# Minibinder replacements against a HIRAN domain-containing protein

The target is a HIRAN domain-containing protein from Curtobacterium.

Target sequence: MHDQALWFEEETTGQLVNVANGKLRSLGLWTGQLRGTEYLALIIKHADLSPGAALSLVREPDNEADPYAVCVHADAGPVGYVNKRMARPLAKELDAGVSLRAVSLGGRRWMAADPDVVAWLLGRRT

Starting binder sequence: SKVNLPLNLKLVKISEKFFKELSEKVLKEAFEKRKKKLKELNEKLGGKLFEDDEDIEDVAEELAGDFDDEEAEKIKEIKEKYKDEIIENFPFKN

Predicted starting complex, target first:
Amino acid sequence: MHDQALWFEEETTGQLVNVANGKLRSLGLWTGQLRGTEYLALIIKHADLSPGAALSLVREPDNEADPYAVCVHADAGPVGYVNKRMARPLAKELDAGVSLRAVSLGGRRWMAADPDVVAWLLGRRT
Amino acid sequence: SKVNLPLNLKLVKISEKFFKELSEKVLKEAFEKRKKKLKELNEKLGGKLFEDDEDIEDVAEELAGDFDDEEAEKIKEIKEKYKDEIIENFPFKN
């Protein structure tokens, strides 16, 4: 069963915005669902993936399957991967030293952006 | 650094039941519908449109992020059903 989840809502329309919606990227947000979780079930079970929980985006340049791989870490360790299409441009930003803050949205969904943007979206709850 | 704040976008907290119903009745179907259409298109083009099945799924997921009218209607109905269980995440202001 899932805990509560954080969802984006467009204020003028009241419409829910899926983390998969490409318009979020145009607003400076990296968002998605965790991928490659099948082999990480034990770690995920013990990880804090509650809404707002801190995550880390960890580059894996030596990953034989994909040199652009970006692994998502929670407190308990790796909990999944950024999807392949997003990982390529995200890896380039991370390799360039761009500062990103990542948090869980619950339901195996995540977001990352400039720390000031993340703080603004989360308000005083962080 | 200077960044543009996404002023018309906010986060809301939805209940576990709301999220589960949204996922089961809308999100899964939206993804599978786009994935099916992309697979059919790929076959018609000789299997050359996508590198592999993961590429198809990534594109399907992205396309499913833009809900069609039927999907939007279902979301509106679910949102109304659970309207009292939505918590808005705003900066604290007194």

All structures and effects on binding described here come from computation, and none has been measured.

## Trial 1: p.Val3Glu and p.Gly65Asp

With p.Val3Glu and p.Gly65Asp, predicted binding is much weaker. Binder Val3, in the N-terminal loop, rests against target Asp114 and Val117, whereas glutamate finds no lasting partner, perhaps repelled by the aspartate. In the binder's second helix, Asp65 keeps glycine's backbone hydrogen bond to target Asn21 and also leans on that residue. The starting design remains the running best.

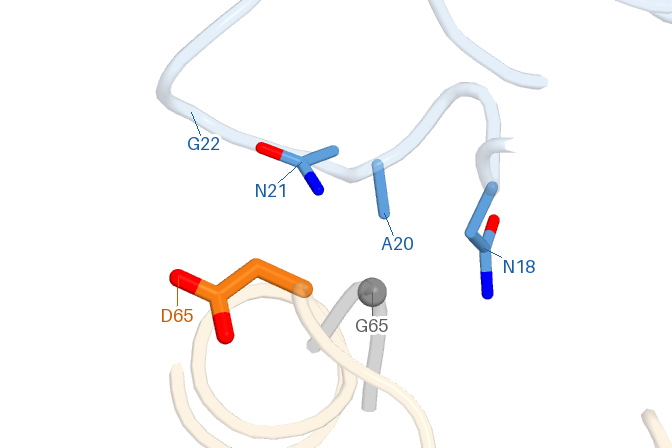
Binder p.Gly65Asp near target Asn18, Ala20, Asn21 and Gly22, with the old side chain gray, the new one orange and target residues blue. In every panel, a dashed line is a polar contact in that particular model; the text counts only contacts that most of the models share.

## Trial 2: p.Asn8Arg and p.Gly65Val

The replacements p.Asn8Arg and p.Gly65Val weaken predicted binding. Binder loop residue 8 keeps its backbone hydrogen bond with target Glu11. Binder Val65 touches target Asn18, Ala20 and Asn21 but gives up the hydrogen bond to Asn21. This close approach may suit glycine best, although neither trial isolates it.

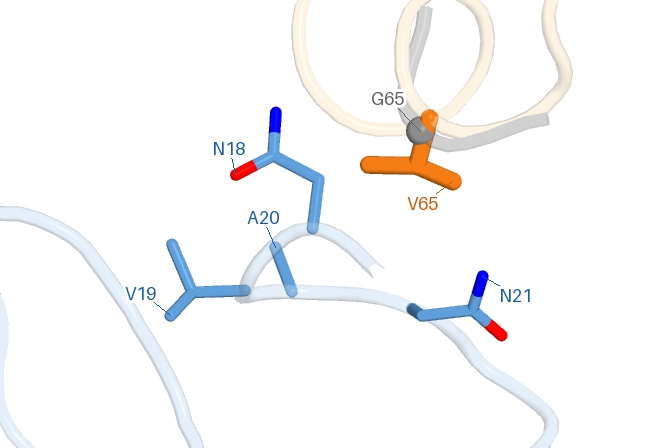
Binder p.Gly65Val beside target Asn18, Val19, Ala20 and Asn21.

## Trial 3: p.Leu9Glu and p.Phe19Tyr

Predicted binding is far weaker with p.Leu9Glu and p.Phe19Tyr, and the complex cannot be placed reliably enough to read new contacts. In the running best, Leu9 of the binder's strand lies against target Phe8 and Leu24, a nonpolar setting where a charge could be costly. Phe19, in the binder's first helix, covers target Ala5, Trp7, Gly107 and Arg109.

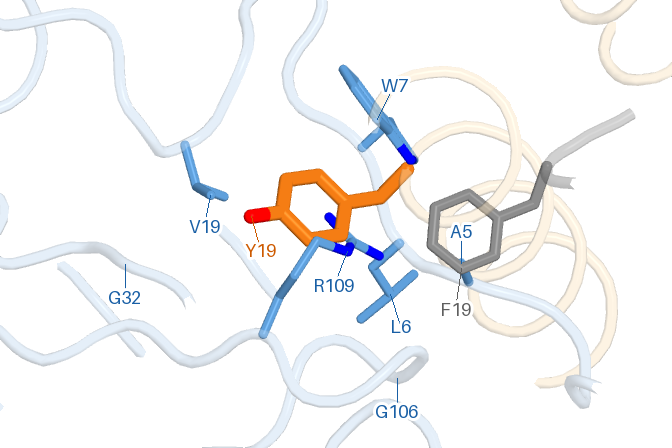
Binder p.Phe19Tyr, with the variant overlaid on the earlier pose, near target Ala5, Trp7 and Arg109.

## Trial 4: p.Lys13Leu and p.Phe19Tyr

Combining p.Lys13Leu with p.Phe19Tyr makes predicted binding stronger, and both enter the running best. At the end of the binder's strand, Leu13 keeps lysine's contacts with target Gln4 and Leu6 and adds Ala5 and Pro51, a largely nonpolar patch that may prefer an uncharged neighbor. Binder Tyr19 still covers target Ala5, Trp7 and Gly107, but leaves Arg109. Either replacement could supply the gain. Since tyrosine is tolerated here, p.Leu9Glu is the likelier cause of the loss in trial 3.

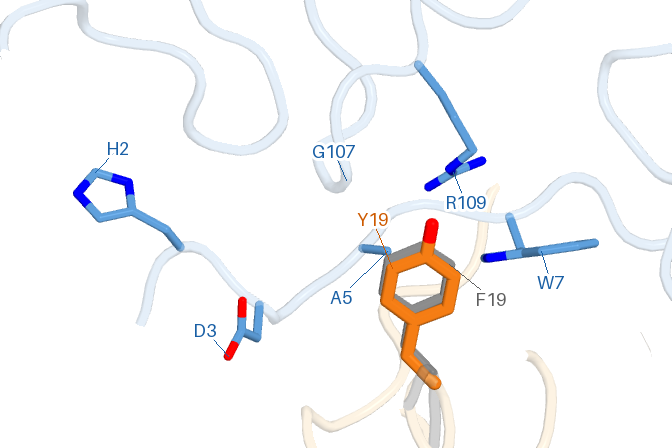
Binder p.Phe19Tyr among target Asp3, Ala5, Trp7, Gly107 and Arg109.

## Trial 5: p.Leu11Ile and p.Ile75Val

After p.Leu11Ile and p.Ile75Val, predicted binding is essentially unchanged, so the running best stands. Leu11 in the binder's strand reaches target Leu6, Phe8, Met111 and Leu121, while isoleucine retains only Phe8. In the binder's third helix, the shorter Val75 only grazes target Leu16. Those lost contacts may be dispensable, or offset by new ones such as a hydrogen bond from binder Glu61 to target Gln33.

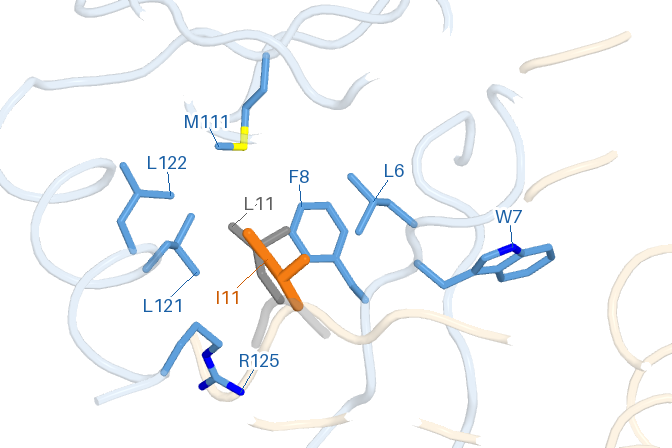
Binder p.Leu11Ile facing target Leu6, Phe8, Met111 and Leu121.

## Trial 6: p.Asn8Leu and p.Leu13Tyr

The pair p.Asn8Leu and p.Leu13Tyr leaves predicted binding much weaker. Binder Leu8 preserves the backbone bond to target Glu11, and binder Tyr13 still meets target Gln4, Leu6 and Pro51, losing Ala5. Binder Val3 and Leu5 also come away from target Val117. These modest shifts do not clearly explain so large a drop.

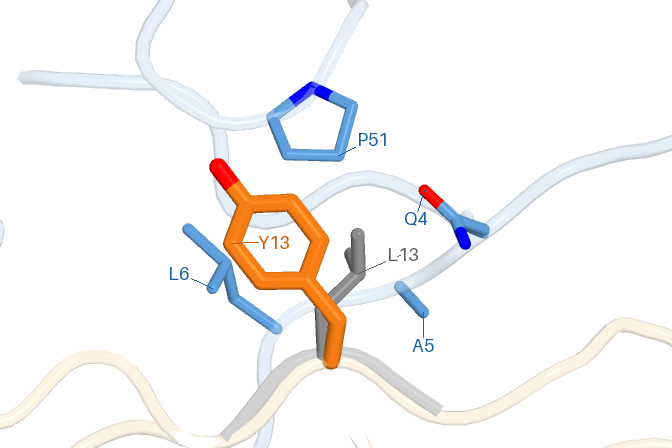
Binder p.Leu13Tyr beside target Gln4, Ala5, Leu6 and Pro51.

## Trial 7: p.Leu11Pro and p.Phe67Leu

Weaker predicted binding follows p.Leu11Pro and p.Phe67Leu. Binder Pro11 touches only target Phe8, but so does the tolerated isoleucine, so reduced contact alone is a poor explanation. Proline may instead distort the strand. In a binder loop, Leu67 loses the contact that phenylalanine makes with target Asn18, which could also contribute.

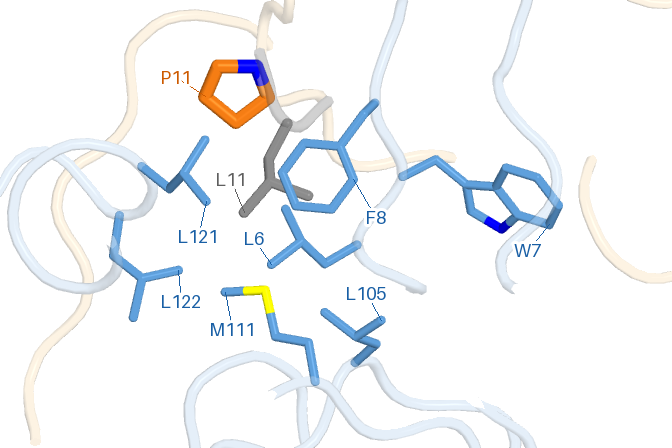
Binder p.Leu11Pro near target Leu6, Phe8, Met111 and Leu121.

## Trial 8: p.Leu13Ala and p.Lys74Ile

With p.Leu13Ala and p.Lys74Ile, predicted binding is stronger, and this variant becomes the running best. Binder Ala13 merely brushes target Ala5 and Leu6, so leucine's broader contact is apparently unnecessary. Position 74, in the binder's third helix, has no persistent target partner before or after. Elsewhere, binder Leu7 gains target Leu121, binder Leu9 trades target Leu24 for Glu10, and binder Tyr19 reaches target Asp3. The binder may seat differently, but the edited residues' own contacts do not explain the gain.

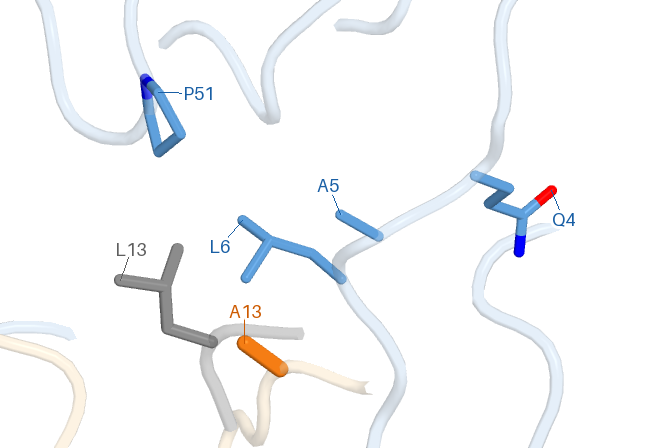
Binder p.Leu13Ala next to target Gln4, Ala5, Leu6 and Pro51.

## Trial 9: p.Glu61Pro and p.Pro91Ile

Predicted binding becomes much weaker with p.Glu61Pro and p.Pro91Ile. From the binder's second helix, Glu61 touches target Ala20, hydrogen-bonds to Gln33 and forms a salt bridge with Arg109. Proline makes neither polar interaction and may disturb the helix. In the binder's C-terminal loop, Ile91 gains a contact with target Arg125, but the pair is not kept.

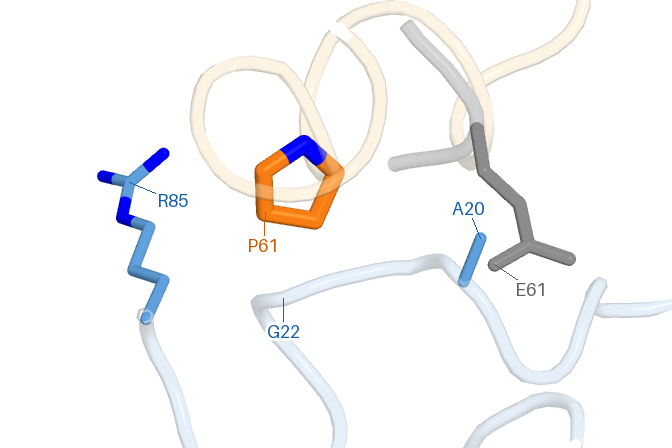
Binder p.Glu61Pro, with the old binder overlaid on the new pose, near target Ala20, Gly22 and Arg85.

## Trial 10: p.Leu9Val and p.Glu54Asp

Introducing p.Leu9Val and p.Glu54Asp greatly weakens predicted binding. Binder Val9 stays against target Phe8 but exchanges Glu10 for Leu27. In the binder's second helix, Glu54 lies along target Arg35, whereas the shorter aspartate only skims target Lys84. Polarity and charge are preserved, so shape or reach probably matters.

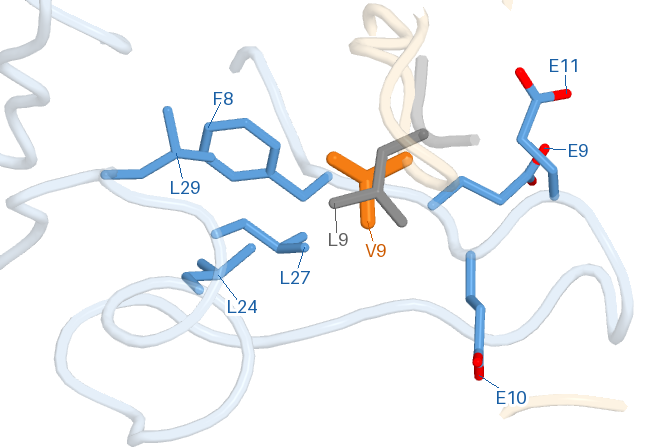
Binder p.Leu9Val among target Phe8, Glu10, Leu24 and Leu27.

## Trial 11: p.Val12Met and p.Phe92Ile

The variant with p.Val12Met and p.Phe92Ile has far weaker predicted binding. Met12 in the binder's strand retains the backbone bond to target Trp7, but its side chain leaves that ring and touches target Leu16 as well as Glu9. In the binder's C-terminal loop, Phe92 spans target Leu6, Pro51 and Leu122, while isoleucine reaches only Leu122. Either loss of nonpolar contact could be responsible.

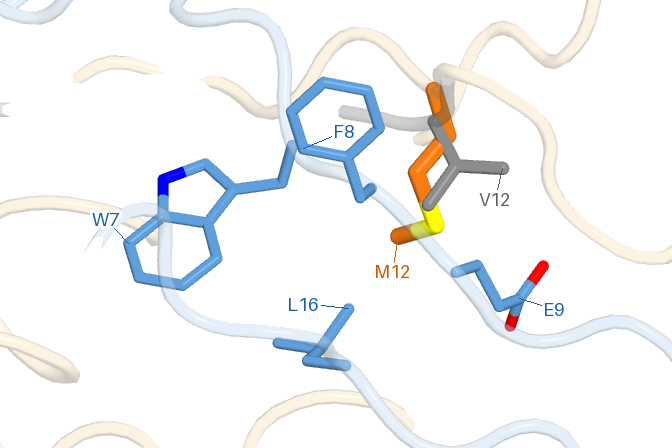
Binder p.Val12Met beside target Trp7, Phe8, Glu9 and Leu16.

## Trial 12: p.Leu9Ile and p.Glu54Asp

With p.Leu9Ile and p.Glu54Asp, predicted binding is much weaker. Like valine, binder Ile9 meets target Phe8 and Leu27 and loses Glu10, while binder Asp54 has only glancing contact with target Arg35 and Lys84. Restoring leucine's size brings no rescue. Branching close to the backbone may fit poorly at position 9, or the aspartate shared with trial 10 may account for both results.

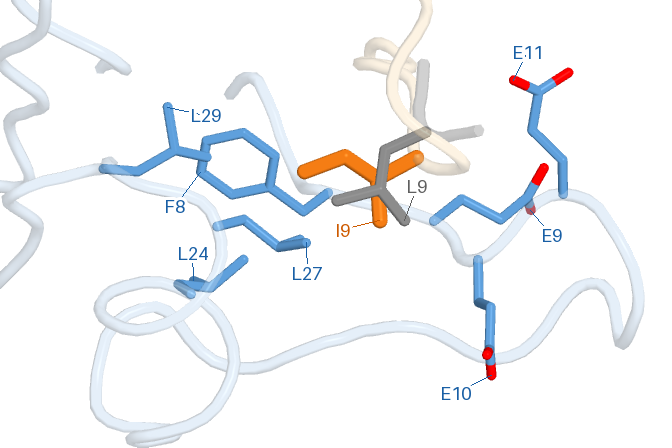
Binder p.Leu9Ile among target Phe8, Glu10, Leu24 and Leu27.

## Trial 13: p.Glu51Gln and p.Lys79Val

Together, p.Glu51Gln and p.Lys79Val give much weaker predicted binding. Lys79, in the binder's third helix, forms a salt bridge with target Glu9, hydrogen-bonds to the Gly14 backbone and touches Leu16. Valine keeps only the last of these. Binder loop residue 51 loses contact with target Lys84, and neighboring Asp52 loses its salt bridge to that lysine. Charge pairing at either site may matter.

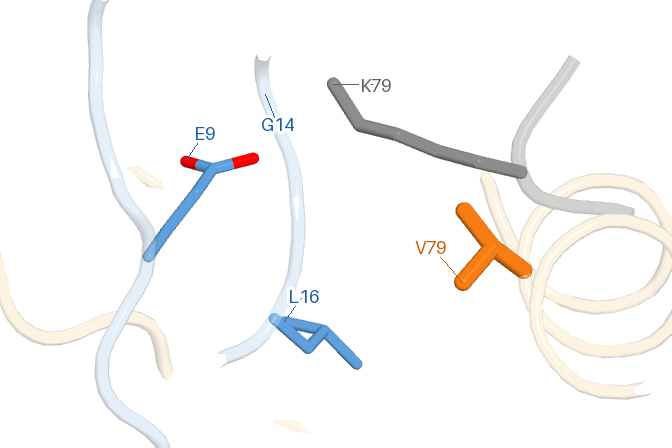
Binder p.Lys79Val near target Glu9, Gly14 and Leu16.

## Trial 14: p.Glu62Arg and p.Phe90Val

Predicted binding is far weaker after p.Glu62Arg and p.Phe90Val. Glu62, in the binder's second helix, has a salt bridge with target Arg25 and a backbone hydrogen bond with target Gly22. Arginine still touches Gly22 but loses both bonds, plausibly because like charges repel. In the binder's C-terminal loop, Val90 gives up phenylalanine's contact with target Pro51 and hardly reaches target Leu122.

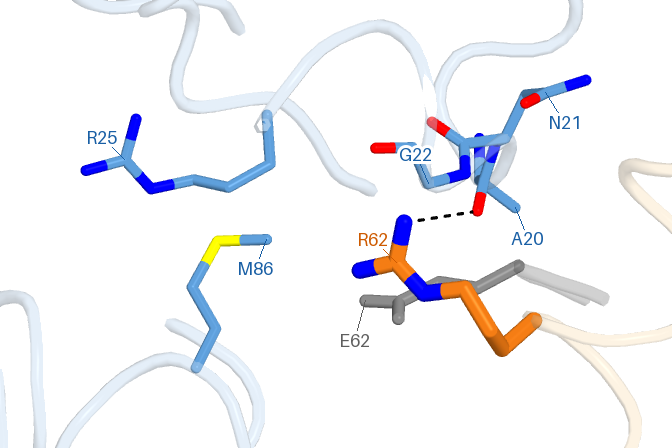
Binder p.Glu62Arg near target Asn21, Gly22, Arg25 and Met86.

## Trial 15: p.Glu61Ala and p.Phe90Ile

The replacements p.Glu61Ala and p.Phe90Ile make predicted binding much weaker. Binder Ala61 loses the bonds to target Gln33 and Arg109. Alanine suits helices, so the missing carboxylate offers a better common explanation for this trial and trial 9 than helix distortion does. However, binder Ile90 also leaves target Pro51, as valine does, and the two effects cannot be separated.

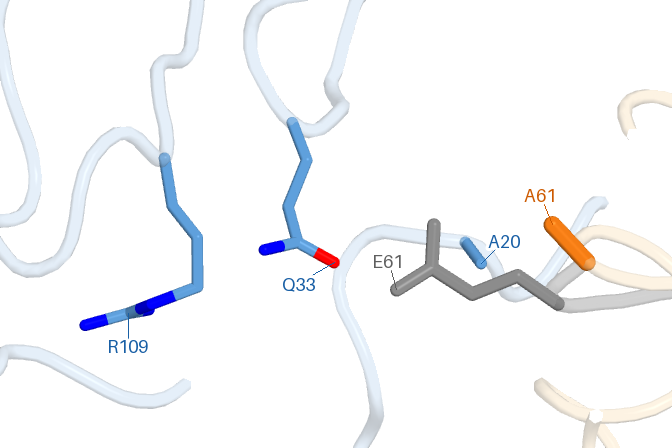
Binder p.Glu61Ala facing target Ala20, Gln33 and Arg109.

## Trial 16: p.Lys10Gln and p.Phe50His

Much weaker predicted binding results from p.Lys10Gln and p.Phe50His. Gln10 in the binder's strand keeps the backbone bond with target Glu9 and touches Glu11, but a neutral hydrogen bond replaces lysine's salt bridge to Glu9. Binder loop residue Phe50 lies against target Arg85, a contact histidine does not sustain. Losing either the charge pair or the aromatic contact could be costly.

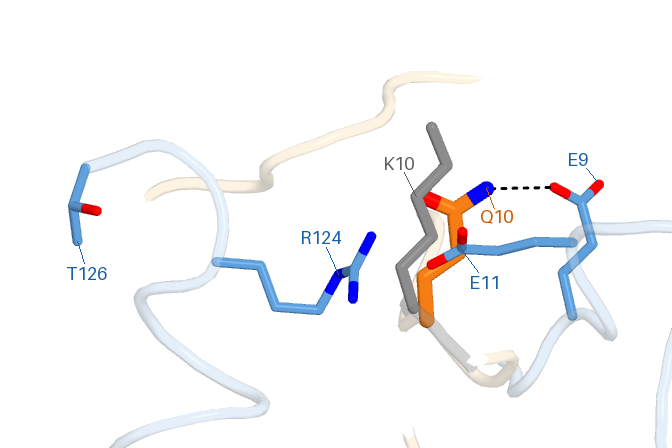
Binder p.Lys10Gln near target Glu9, Glu11, Arg124 and Thr126.

## The resulting design

The best design overall comes from trial 8. It carries p.Lys13Ala, p.Phe19Tyr and p.Lys74Ile, and its predicted binding is much stronger than that of the starting design, with a confidently modelled interface.

Final binder sequence: SKVNLPLNLKLVAISEKFYKELSEKVLKEAFEKRKKKLKELNEKLGGKLFEDDEDIEDVAEELAGDFDDEEAEIIKEIKEKYKDEIIENFPFKN

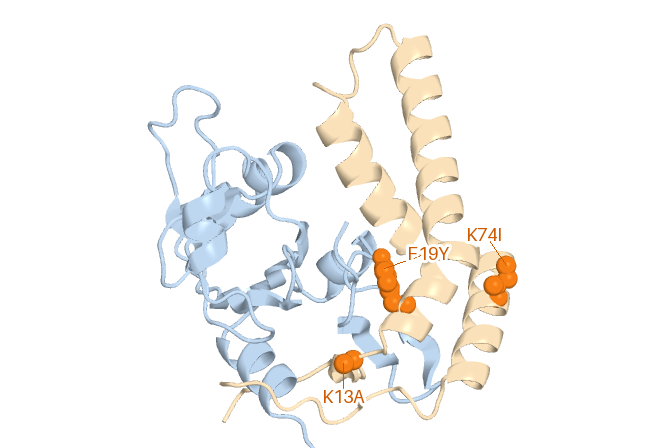
The whole final complex, with the target pale blue, the binder pale orange and side chains that differ from the start as orange spheres.

## What the predictions favor

Because every trial pairs two replacements, preferences at single positions remain inferences. The predictions favor a binder strand whose backbone, at positions 8, 10, 12 and 14, pairs with target Glu11, Glu9, Trp7 and Ala5. Along this strand they favor leucine at 9, leucine or isoleucine at 11, valine at 12 and a small residue at 13. Binder Val12, Ile14, Tyr19, Leu22, Leu27 and Phe67 surround target Trp7 with nonpolar surface, while binder Leu5 and Leu7 cover target Trp120.

Around that core, the favored charges complement the target. Binder Lys10 and Lys79 meet target Glu9, and binder Asp52, Asp58, Glu61 and Glu62 meet target Lys84, Arg35, Arg109 and Arg25, respectively. The predictions also favor keeping binder Glu54 and Gly65, along with phenylalanine at binder position 50 against target Arg85 and at 90 and 92 against target Pro51.

They argue against a charge at binder position 9, proline in the strand or second helix, neutralizing or reversing the paired charges, and shrinking the contacting phenylalanines.